Designing an antibody Fv against an IrrE-like protein

The target is an IrrE N-terminal-like domain-containing protein from Butyrivibrio hungatei.

Target sequence: MRDFKVNICGVPHEVVFKDDSFTACETHFGEIKYKECKITLSTGMPPEMEKQTLIHEMVHGFFTHLGYNNLAGDEVLVQSLAQAMAQSFEVKKEL

Starting antibody Fv: VH: QVQLQQSGPELVRPGASVKMSCKASGYTSTNYYTHWVKQRPGQALEWIGMIHMDNLRNTLNQKFRGKATLNVDKSSNTAYMQLSSLTSEDSAVYYCARPEGNNAYWGQGTTLTVSS VL: DIQMTQSPASLSASVGETVTITCRASENVYKFVTWYQQKQGKSPQLLVYNADNLAEGVPSRFSGSGSGTQFSLKINSLQPEDFGGYFCQHHFMYSATFGGGTKLEVK

This is the structural model for those sequences.
């Protein structure tokens, strides 16, 4: 189990990895669970894709915690931001 | 075994809306997307979009924004797609599909005919 | 949007021949490509997932290959049941567009 956390609007979230392989037609590789303060990521992603997927879930978290629920539900916007942020930033990871 | 049953054929007039369904049975997991796909006679498959059956996040192909709307009824394990402002270009077979593990399950298709 | 360019659009071959169908992605999709077979009037059927893994029940004369932007489906020693439609699809990062398809016809 990988041991790190990410901070989302002052709230630490545990990042955990599940052993789902990439399969036919699957495009969903991450999920934020607010009640558990947890982000689940699929194993087996290339490093660049893993970074993008983590940021994607963090952007969902940013919009939700900041009260922009309409934007949080817009997967096209969230993925576009995640791609842009992945090119310009590194994720701050904490133990 | 997962089976996807789609609603029956539709014959509608231009300008109307239609709502079609895709009901899953034999299902044991809720953490997946249902995809919707368009195919006009003799033409390529066109991906419309997908919706997650549990958290309802969805993505539409840009070509179908404003045309298609995706919804889910969790209690009946059923995905819905609504098409609005119908034209003859919307006449096609519409499939639902869902990946599960190393498989992809497809519905039988719903034929939509938009006739003046 | 990632585009999948599939070629050829139409292909004629005889039973026993070996054929290859290709797809090019407009961006790197790693190995997130599936191949489908579709018989006239039927739903698509999965042949290959993750570029090079055969789906359950698919004969070993089928093989997929590729990564990044170039992908191929090869059918060795064509059988009568192999004639029909073939489609590639990427499923990279929240979208899943198809190639234009290949109609494989008996010569």
């Amino acid at each position: 189990m990988r041991d790190f956390k990410v901070n989302i609007c002052g709230v630490p979230h545990e990042v955990v990895f599940k052993d789902d392989s990439f399969t036919a037609c699957e495009t969903h590789f991450g999920e934020i669970k607010y009640k558990e303060c947890k982000i689940t990521l699929s194993t087996g992603m290339p490093p660049e894709m893993e970074k993008q997927t983590l940021i994607h879930e963090m952007v969902h978290g940013f919009f939700t915690h900041l009260g922009y629920n309409n934007l949080a539900g817009d997967e096209v916007l969230v993925q576009s931001l995640a791609q842009a942020m992945a090119q310009s930033f590194e994720v701050k990871k904490e133990l | 075994q997962v089976q996807l049953q789609q609603s029956g054929p539709e014959l509608v007039r231009p300008g109307a809306s239609v709502k079609m369904s895709c009901k899953a049975s034999g299902y044991t997991s809720t953490n997946y997307y249902t995809h919707w796909v368009k195919q006009r006679p003799g033409q390529a498959l066109e991906w419309i979009g997908m919706i997650h059956m549990d958290n309802l996040r969805n993505t539409l192909n840009q070509k179908f924004r404003g045309k298609a709307t995706l919804n889910v009824d969790k209690s009946s394990n059923t995905a819905y797609m609504q098409l609005s402002s119908l034209t003859s270009e919307d006449s096609a077979v519409y499939y639902c599909a869902r990946p599960e593990g190393n498989n992809a399950y497809w519905g039988q298709g719903t034929t939509l005919t938009v006739s003046s | 949007d990632i585009q999948m360019t599939q070629s050829p659009a139409s292909l004629s071959a005889s039973v026993g021949e070996t054929v290859t169908i290709t797809c090019r992605a407009s961006e790197n999709v790693y190995k997130f490509v599936t191949w489908y077979q579709q018989k006239q009037g039927k739903s698509p059927q999965l042949l290959v997932y993750n570029a090079d893994n055969l789906a359950e029940g698919v004969p070993s004369r089928f093989s997929g290959s590729g990564s990044g932007t170039q992908f191929s489906l090869k059918i060795n020693s064509l059988q009568p049941e192999d004639f029909g439609g073939y489609f590639c699809q990427h499923h990279f990062m929240y979208s899943a567009t198809f190639g234009g398809g290949t109609k494989l016809e008996v010569k």

The site on the target comprises a loop from Phe22 to Phe29, the strand that follows it, and a largely helical surface including Met49, His56, Glu57, His60, Gly73, Glu75 and Gln79. Binder residues are marked VH or VL, and numbering runs sequentially along each chain instead of following an antibody scheme. Every structure and binding effect described here is computed, not measured.

Problem: Does isoleucine in place of VH Met53 compromise recognition of the target?

Solution: No, recognition is predicted to improve. Neither side chain makes a lasting contact from this CDR-H2 position, but nearby VH Arg57 gains a salt bridge to target Glu75. The branched, less flexible isoleucine may help indirectly by settling the loop. This variant becomes the current lead.

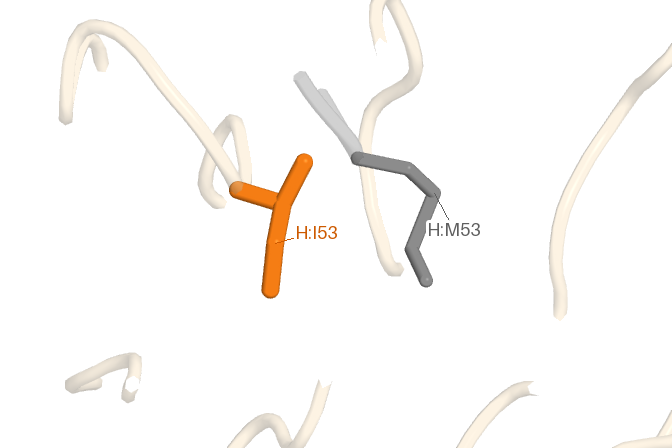
Isoleucine (orange) in place of VH Met53 (gray), with no target residue, otherwise shown in blue, near enough to draw. Throughout, dashed lines are the polar contacts of just the one model drawn; only those that persist from model to model count as bonds in the text.

Problem: Does the variant with tyrosine in place of VH Leu56 gain or lose affinity?

Solution: Neither; predicted affinity is about the same. Leucine in this part of CDR-H2 only grazes target Gly73, and tyrosine does likewise, so the larger ring apparently finds nothing more to rest against. The current lead keeps leucine.

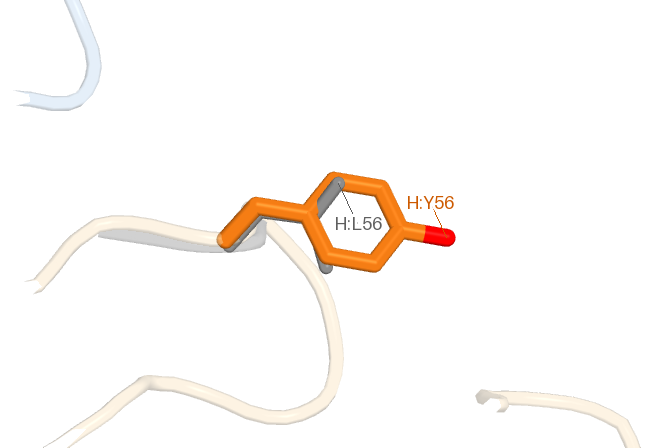
Tyrosine in place of VH Leu56, with no target residue close enough to show.

Problem: Does asparagine in place of VL Tyr94 reduce binding to the target?

Solution: Yes, predicted binding falls sharply. This CDR-L3 tyrosine lies against target His28, His56, Glu75 and Gln79, and its backbone hydrogen-bonds to that of target Thr27. Asparagine loses the bond and only brushes the other four, probably because it is too small to fill the space between the target's loop and helices. Tyrosine stays.

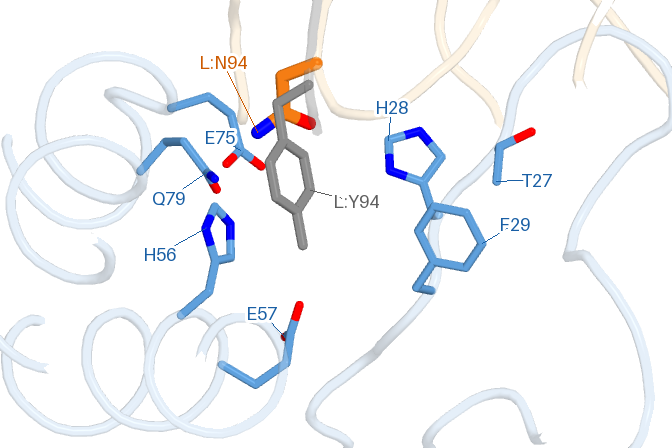
Asparagine in place of VL Tyr94, near target Thr27, His28, His56, Glu75 and Gln79.

Problem: Would glutamine in place of VH Arg57 disrupt binding?

Solution: Yes, modelled binding is severely disrupted. The CDR-H2 arginine forms salt bridges with target Glu57 and Glu75. Glutamine preserves the hydrogen bond to target His60 and the packing against His60 and Glu75, but being neutral, it forms neither bridge. VL Tyr94 also loses contact with target Glu75. The positive charge appears important beside this acidic pair, and arginine is retained.

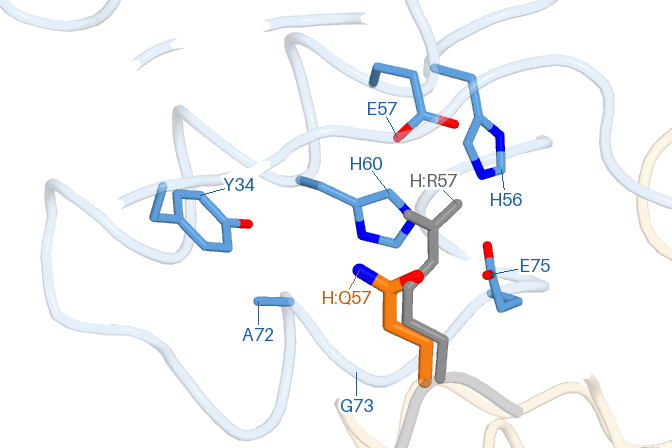
Glutamine in place of VH Arg57, near target Glu57, His60 and Glu75.

Problem: Does binding survive intact with asparagine in place of VL His91?

Solution: Yes, it is predicted to remain essentially intact. The CDR-L3 histidine rests against target Cys25 and Glu26 and hydrogen-bonds to the Glu26 backbone. Asparagine keeps that bond and the Cys25 contact, and adds a bond to the backbone of target Ala24. VH Gly101 and VL Met93 also gain contacts with the target loop. One polar side chain seems to stand in for another without net benefit, so histidine stays.

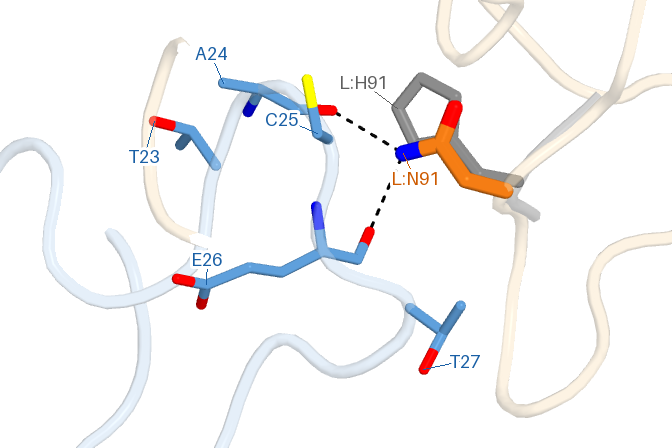
Asparagine in place of VL His91, beside target Ala24, Cys25 and Glu26.

Problem: Would threonine in place of VL Phe92 be considered an affinity-maturing change?

Solution: No, it erodes predicted affinity. Phenylalanine sits against target Met49, a good hydrophobic partner for an aromatic ring, whereas threonine holds no contact. Its CDR-L3 neighbours suffer too: VL Met93 leaves target Met49, and VL Tyr94 loses its backbone bond to target Thr27 and its contact with Glu75. The ring may help seat the whole loop, and it is kept.

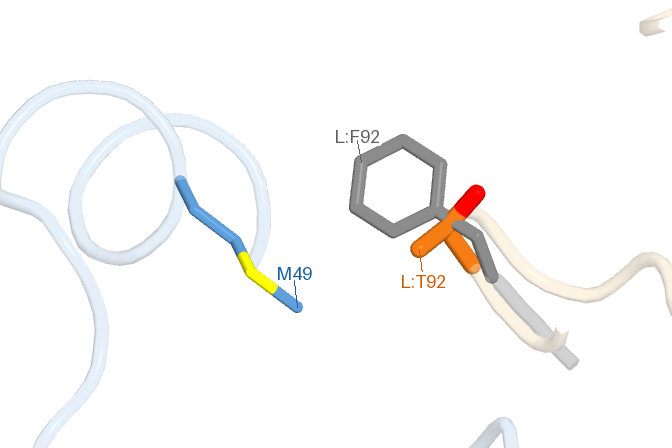
Threonine in place of VL Phe92, with target Met49.

Problem: Do leucine in place of VL Tyr30 and isoleucine in place of VL Lys31 together compromise recognition?

Solution: No, computed recognition improves. In CDR-L1, leucine meets target Pro46 just as tyrosine does, and neither residue at VL position 31 engages the target consistently. Elsewhere, VH Tyr33 switches its hydrogen bond from target Glu75 to His28, VH Met50 gains contact with that histidine, and VL Phe32 leaves target Met49. These exchanges do not clearly explain the gain, and neither mutation can be credited alone. Both enter the current lead.

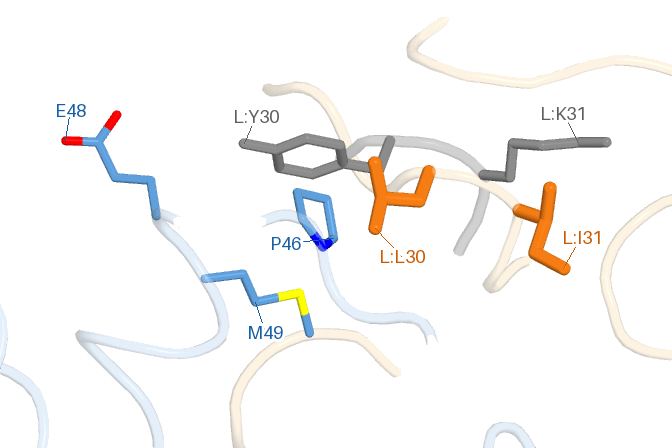
Leucine in place of VL Tyr30 and isoleucine in place of VL Lys31, with target Pro46, Glu48 and Met49.

Problem: Does the variant with histidine in place of VL Tyr94 gain or lose affinity?

Solution: It loses a great deal of predicted affinity. Histidine keeps tyrosine's packing partners and backbone bond, and even adds a hydrogen bond to target His56. Meanwhile VH Tyr33 regains its bond to target Glu75, and VH Met50 leaves target His28. The contacts do not account for so large a loss, though the smaller, more polar ring may fill the space less well. The mutation is dropped.

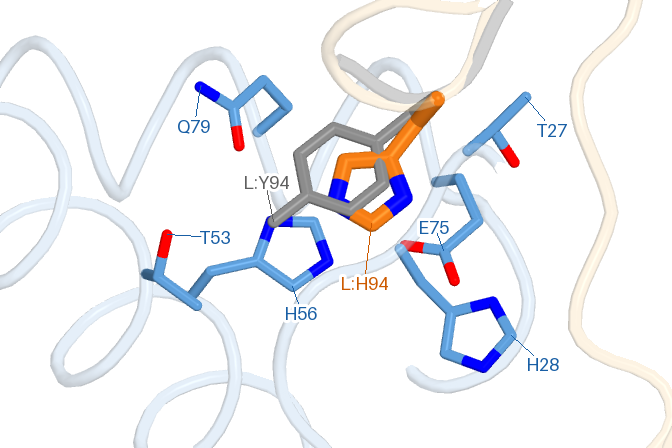
Histidine in place of VL Tyr94, among target Thr27, His28, His56, Glu75 and Gln79.

Problem: Does histidine in place of VH Asn55 reduce binding?

Solution: Yes, it greatly reduces modelled binding. Neither residue has a stable contact with the target, so the interface offers no explanation. Asparagine often supports tight turns and might do so in CDR-H2, but that is conjecture. The current lead is unchanged.

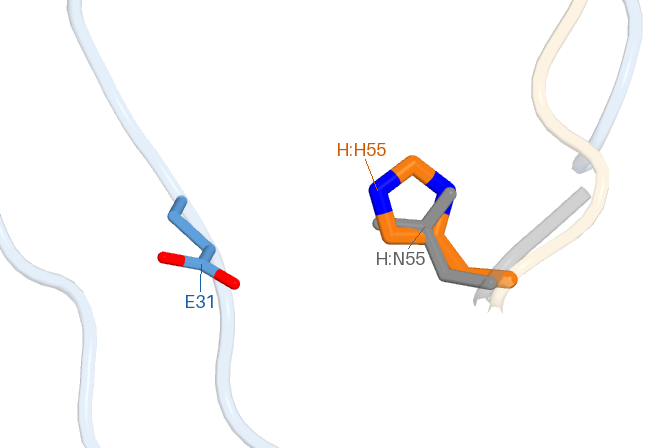
Histidine in place of VH Asn55, with target Glu31.

Problem: Would glycine in place of VH Pro99 disrupt binding?

Solution: No, it is expected to enhance binding. The CDR-H3 proline presses against target Cys25, which glycine only skims. However, target Glu26 gains packing from VH Tyr33 and a hydrogen bond from VH His35, and VL Phe32 reaches target Thr27. In exchange, VH Met50 leaves target His28, and VL His91 and VL Tyr94 lose their bonds to the target backbone at Glu26 and Thr27, respectively. Removing the rigid ring may let the target loop settle differently between the chains. Glycine joins the current lead.

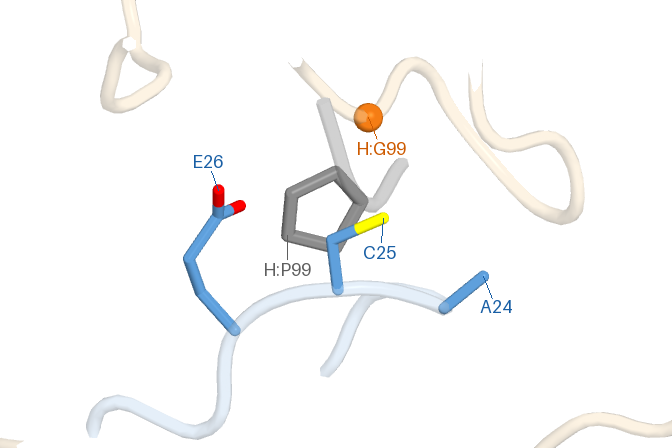
Glycine in place of VH Pro99, beside target Ala24, Cys25 and Glu26.

Problem: Does binding survive intact with valine in place of VH Asn58 and phenylalanine in place of VL His91?

Solution: No, it is predicted to weaken greatly. In the current lead, VH Asn58 of CDR-H2 hydrogen-bonds to the target backbone at Gly73 and Glu75, which valine scarcely reaches. VL His91 now lies along target Ala24 to Glu26 and bonds to Thr27 through both backbone and side chain. Phenylalanine touches target Cys25 and Thr27 without those bonds. Both positions lose polar interactions, so either mutation could be responsible, and neither is kept.

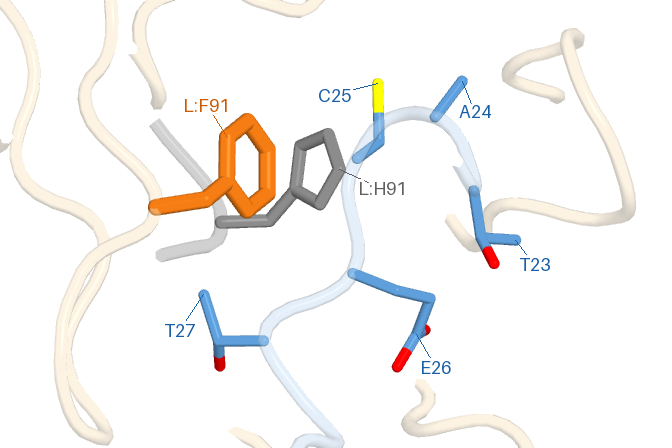
Phenylalanine in place of VL His91, along target Thr23 to Thr27.

Problem: Would aspartate in place of VH Asn31, together with threonine in place of VH Arg57, count as affinity maturation?

Solution: No, computed affinity erodes badly. In CDR-H1, aspartate puts a negative charge near target Glu31, which asparagine merely brushes. Threonine still touches target Glu75 but gives up both salt bridges and the His60 contact, and the binder shifts on the target. Repulsion and lost charge pairing may both contribute, although their shares cannot be separated. The current lead stands.

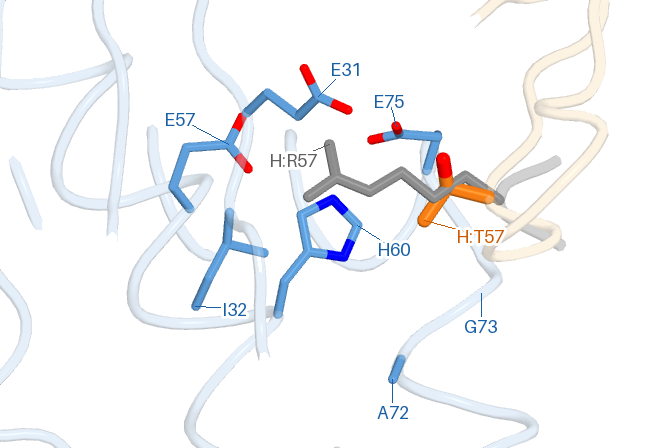
Threonine in place of VH Arg57, near target Glu31, Glu57, His60 and Glu75.

Problem: Does phenylalanine in place of VH Asn102 compromise recognition?

Solution: No, predicted recognition is essentially unaffected. This CDR-H3 asparagine has only a glancing contact with target Ala24. Phenylalanine adds an equally faint one with target Phe22, apparently burying too little surface to matter. Asparagine remains.

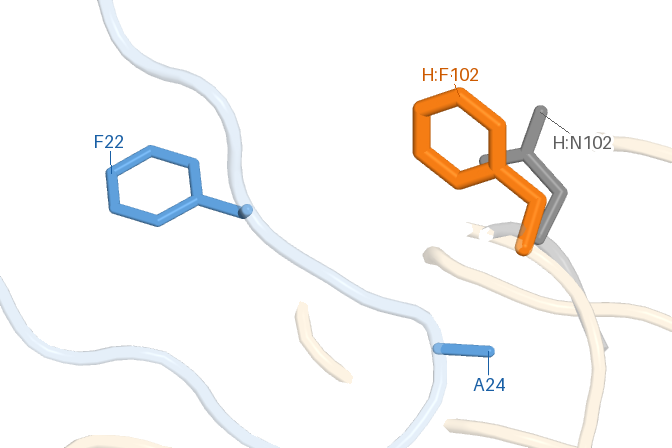
Phenylalanine in place of VH Asn102, with target Phe22 and Ala24.

Problem: Does the variant with threonine in place of VH Tyr33 gain or lose affinity?

Solution: It is predicted to lose affinity. The CDR-H1 tyrosine lies against target Glu26 and His28, and the shorter threonine holds neither. Hydrogen bonds from VH His35 to target Glu26 and from VL Thr34 to target Ala24 also disappear, although VL His91 regains one to the target Glu26 backbone. The ring probably braces the target loop, and it stays.

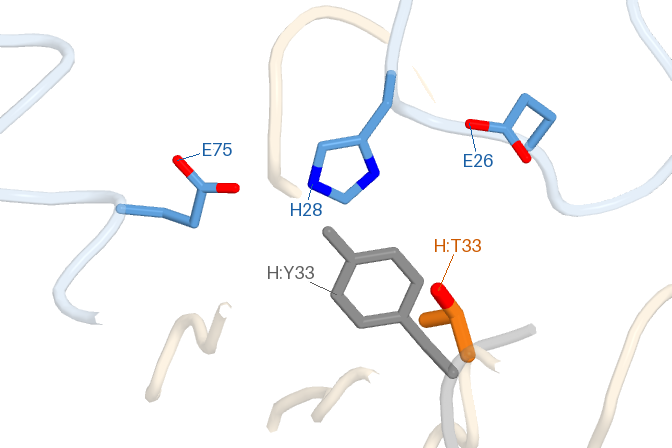
Threonine in place of VH Tyr33, with target Glu26, His28 and Glu75.

Problem: Does glutamine in place of VL Tyr94 reduce binding?

Solution: Yes, computed binding drops steeply. Tyrosine now contacts target His56 and Gln79, and glutamine reaches both as well as Glu75. Next door, however, VL Met93 loses its backbone bond to target Thr27 and its packing against Met49. Since asparagine and histidine also fare poorly, the size and shape of tyrosine seem to matter more than simply reaching the same partners. The mutation is discarded.

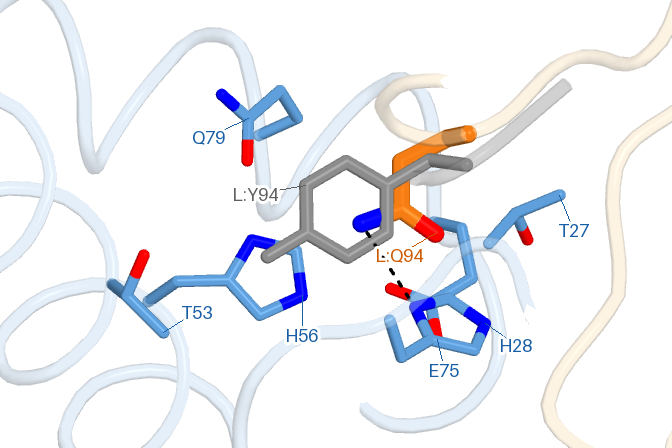
Glutamine in place of VL Tyr94, near target Thr27, His56, Glu75 and Gln79.

Problem: Would glutamine in place of VH Asn58 disrupt binding?

Solution: Yes, modelled binding weakens. The backbone pairing with target Gly73 and Glu75 persists, but the side-chain hydrogen bond to Gly73 is lost, perhaps because the extra methylene carries the amide too far. VH His35 also loses its bond to target Glu26, and VL His91 exchanges some of its bonding to target Thr27 for a bond to the Glu26 backbone. Asparagine is kept.

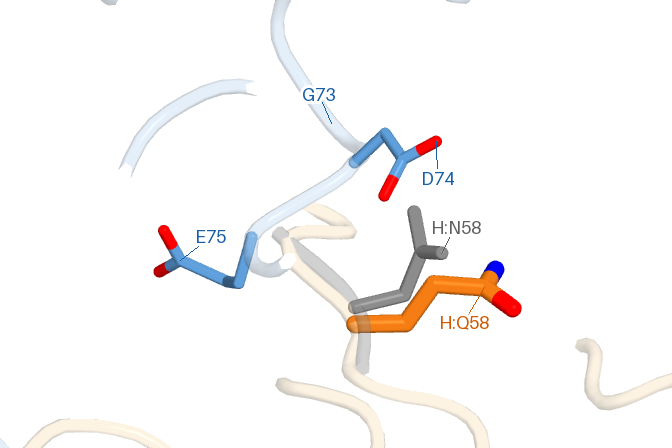
Glutamine in place of VH Asn58, beside target Gly73, Asp74 and Glu75.

Problem: Does binding survive intact with glycine in place of VL His91?

Solution: No, it is expected to weaken. Glycine's backbone still bonds to target Thr27, but the side-chain bond and the packing along target Ala24 to Glu26 vanish. VL Met93 loses its own backbone bond to target Thr27 as well. Given that asparagine is tolerated in an earlier lead, this position seems to need a side chain that engages the loop, though not necessarily a ring. Histidine stays.

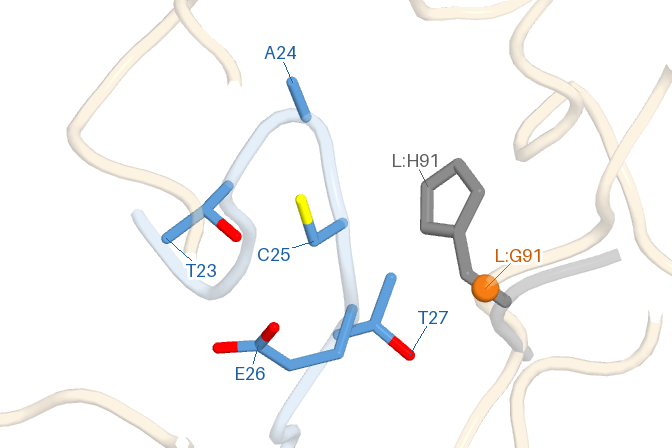
Glycine in place of VL His91, along target Thr23 to Thr27.

The best design overall carries isoleucine in place of VH Met53, glycine in place of VH Pro99, leucine in place of VL Tyr30 and isoleucine in place of VL Lys31. It is predicted to bind far better than the starting Fv, and its interface is modelled with confidence.

Final design: VH: QVQLQQSGPELVRPGASVKMSCKASGYTSTNYYTHWVKQRPGQALEWIGMIHIDNLRNTLNQKFRGKATLNVDKSSNTAYMQLSSLTSEDSAVYYCARGEGNNAYWGQGTTLTVSS VL: DIQMTQSPASLSASVGETVTITCRASENVLIFVTWYQQKQGKSPQLLVYNADNLAEGVPSRFSGSGSGTQFSLKINSLQPEDFGGYFCQHHFMYSATFGGGTKLEVK

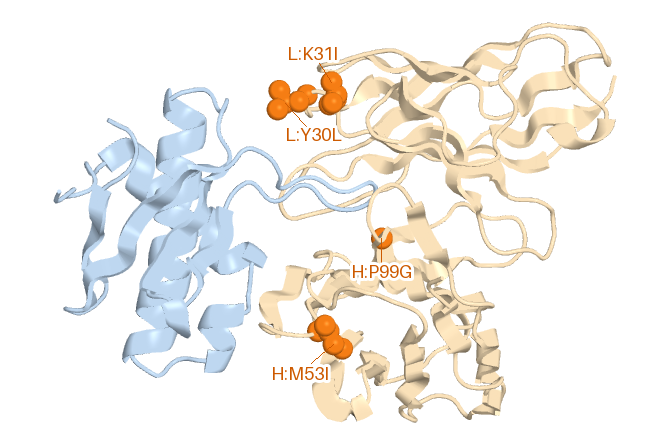
The final complex, with the target in pale blue, the binder in pale orange and the side chains that differ from the start as orange spheres.

Against the target's helical surface, the predictions favor a long, positive side chain, VH Arg57, to bridge target Glu57 and Glu75, and a short amide, VH Asn58, to bond to the target Gly73 backbone. They favor large aromatics at VL Tyr94 for target His56 and Gln79, at VL Phe92 for target Phe29 and Met49, and at VH Tyr33 for target Glu26 and His28. The target loop appears best served by a hydrogen-bonding side chain at VL position 91 and by glycine at VH position 99.

The predictions argue against shrinking those aromatics, neutralizing the arginine, lengthening the amide or removing the side chain of VL His91. They also disfavor histidine in place of VH Asn55, despite its lack of contacts, and an acid near target Glu31 is suspect, though untested alone. The predicted gains come from leaving the main contact residues in place and adjusting the loops around them.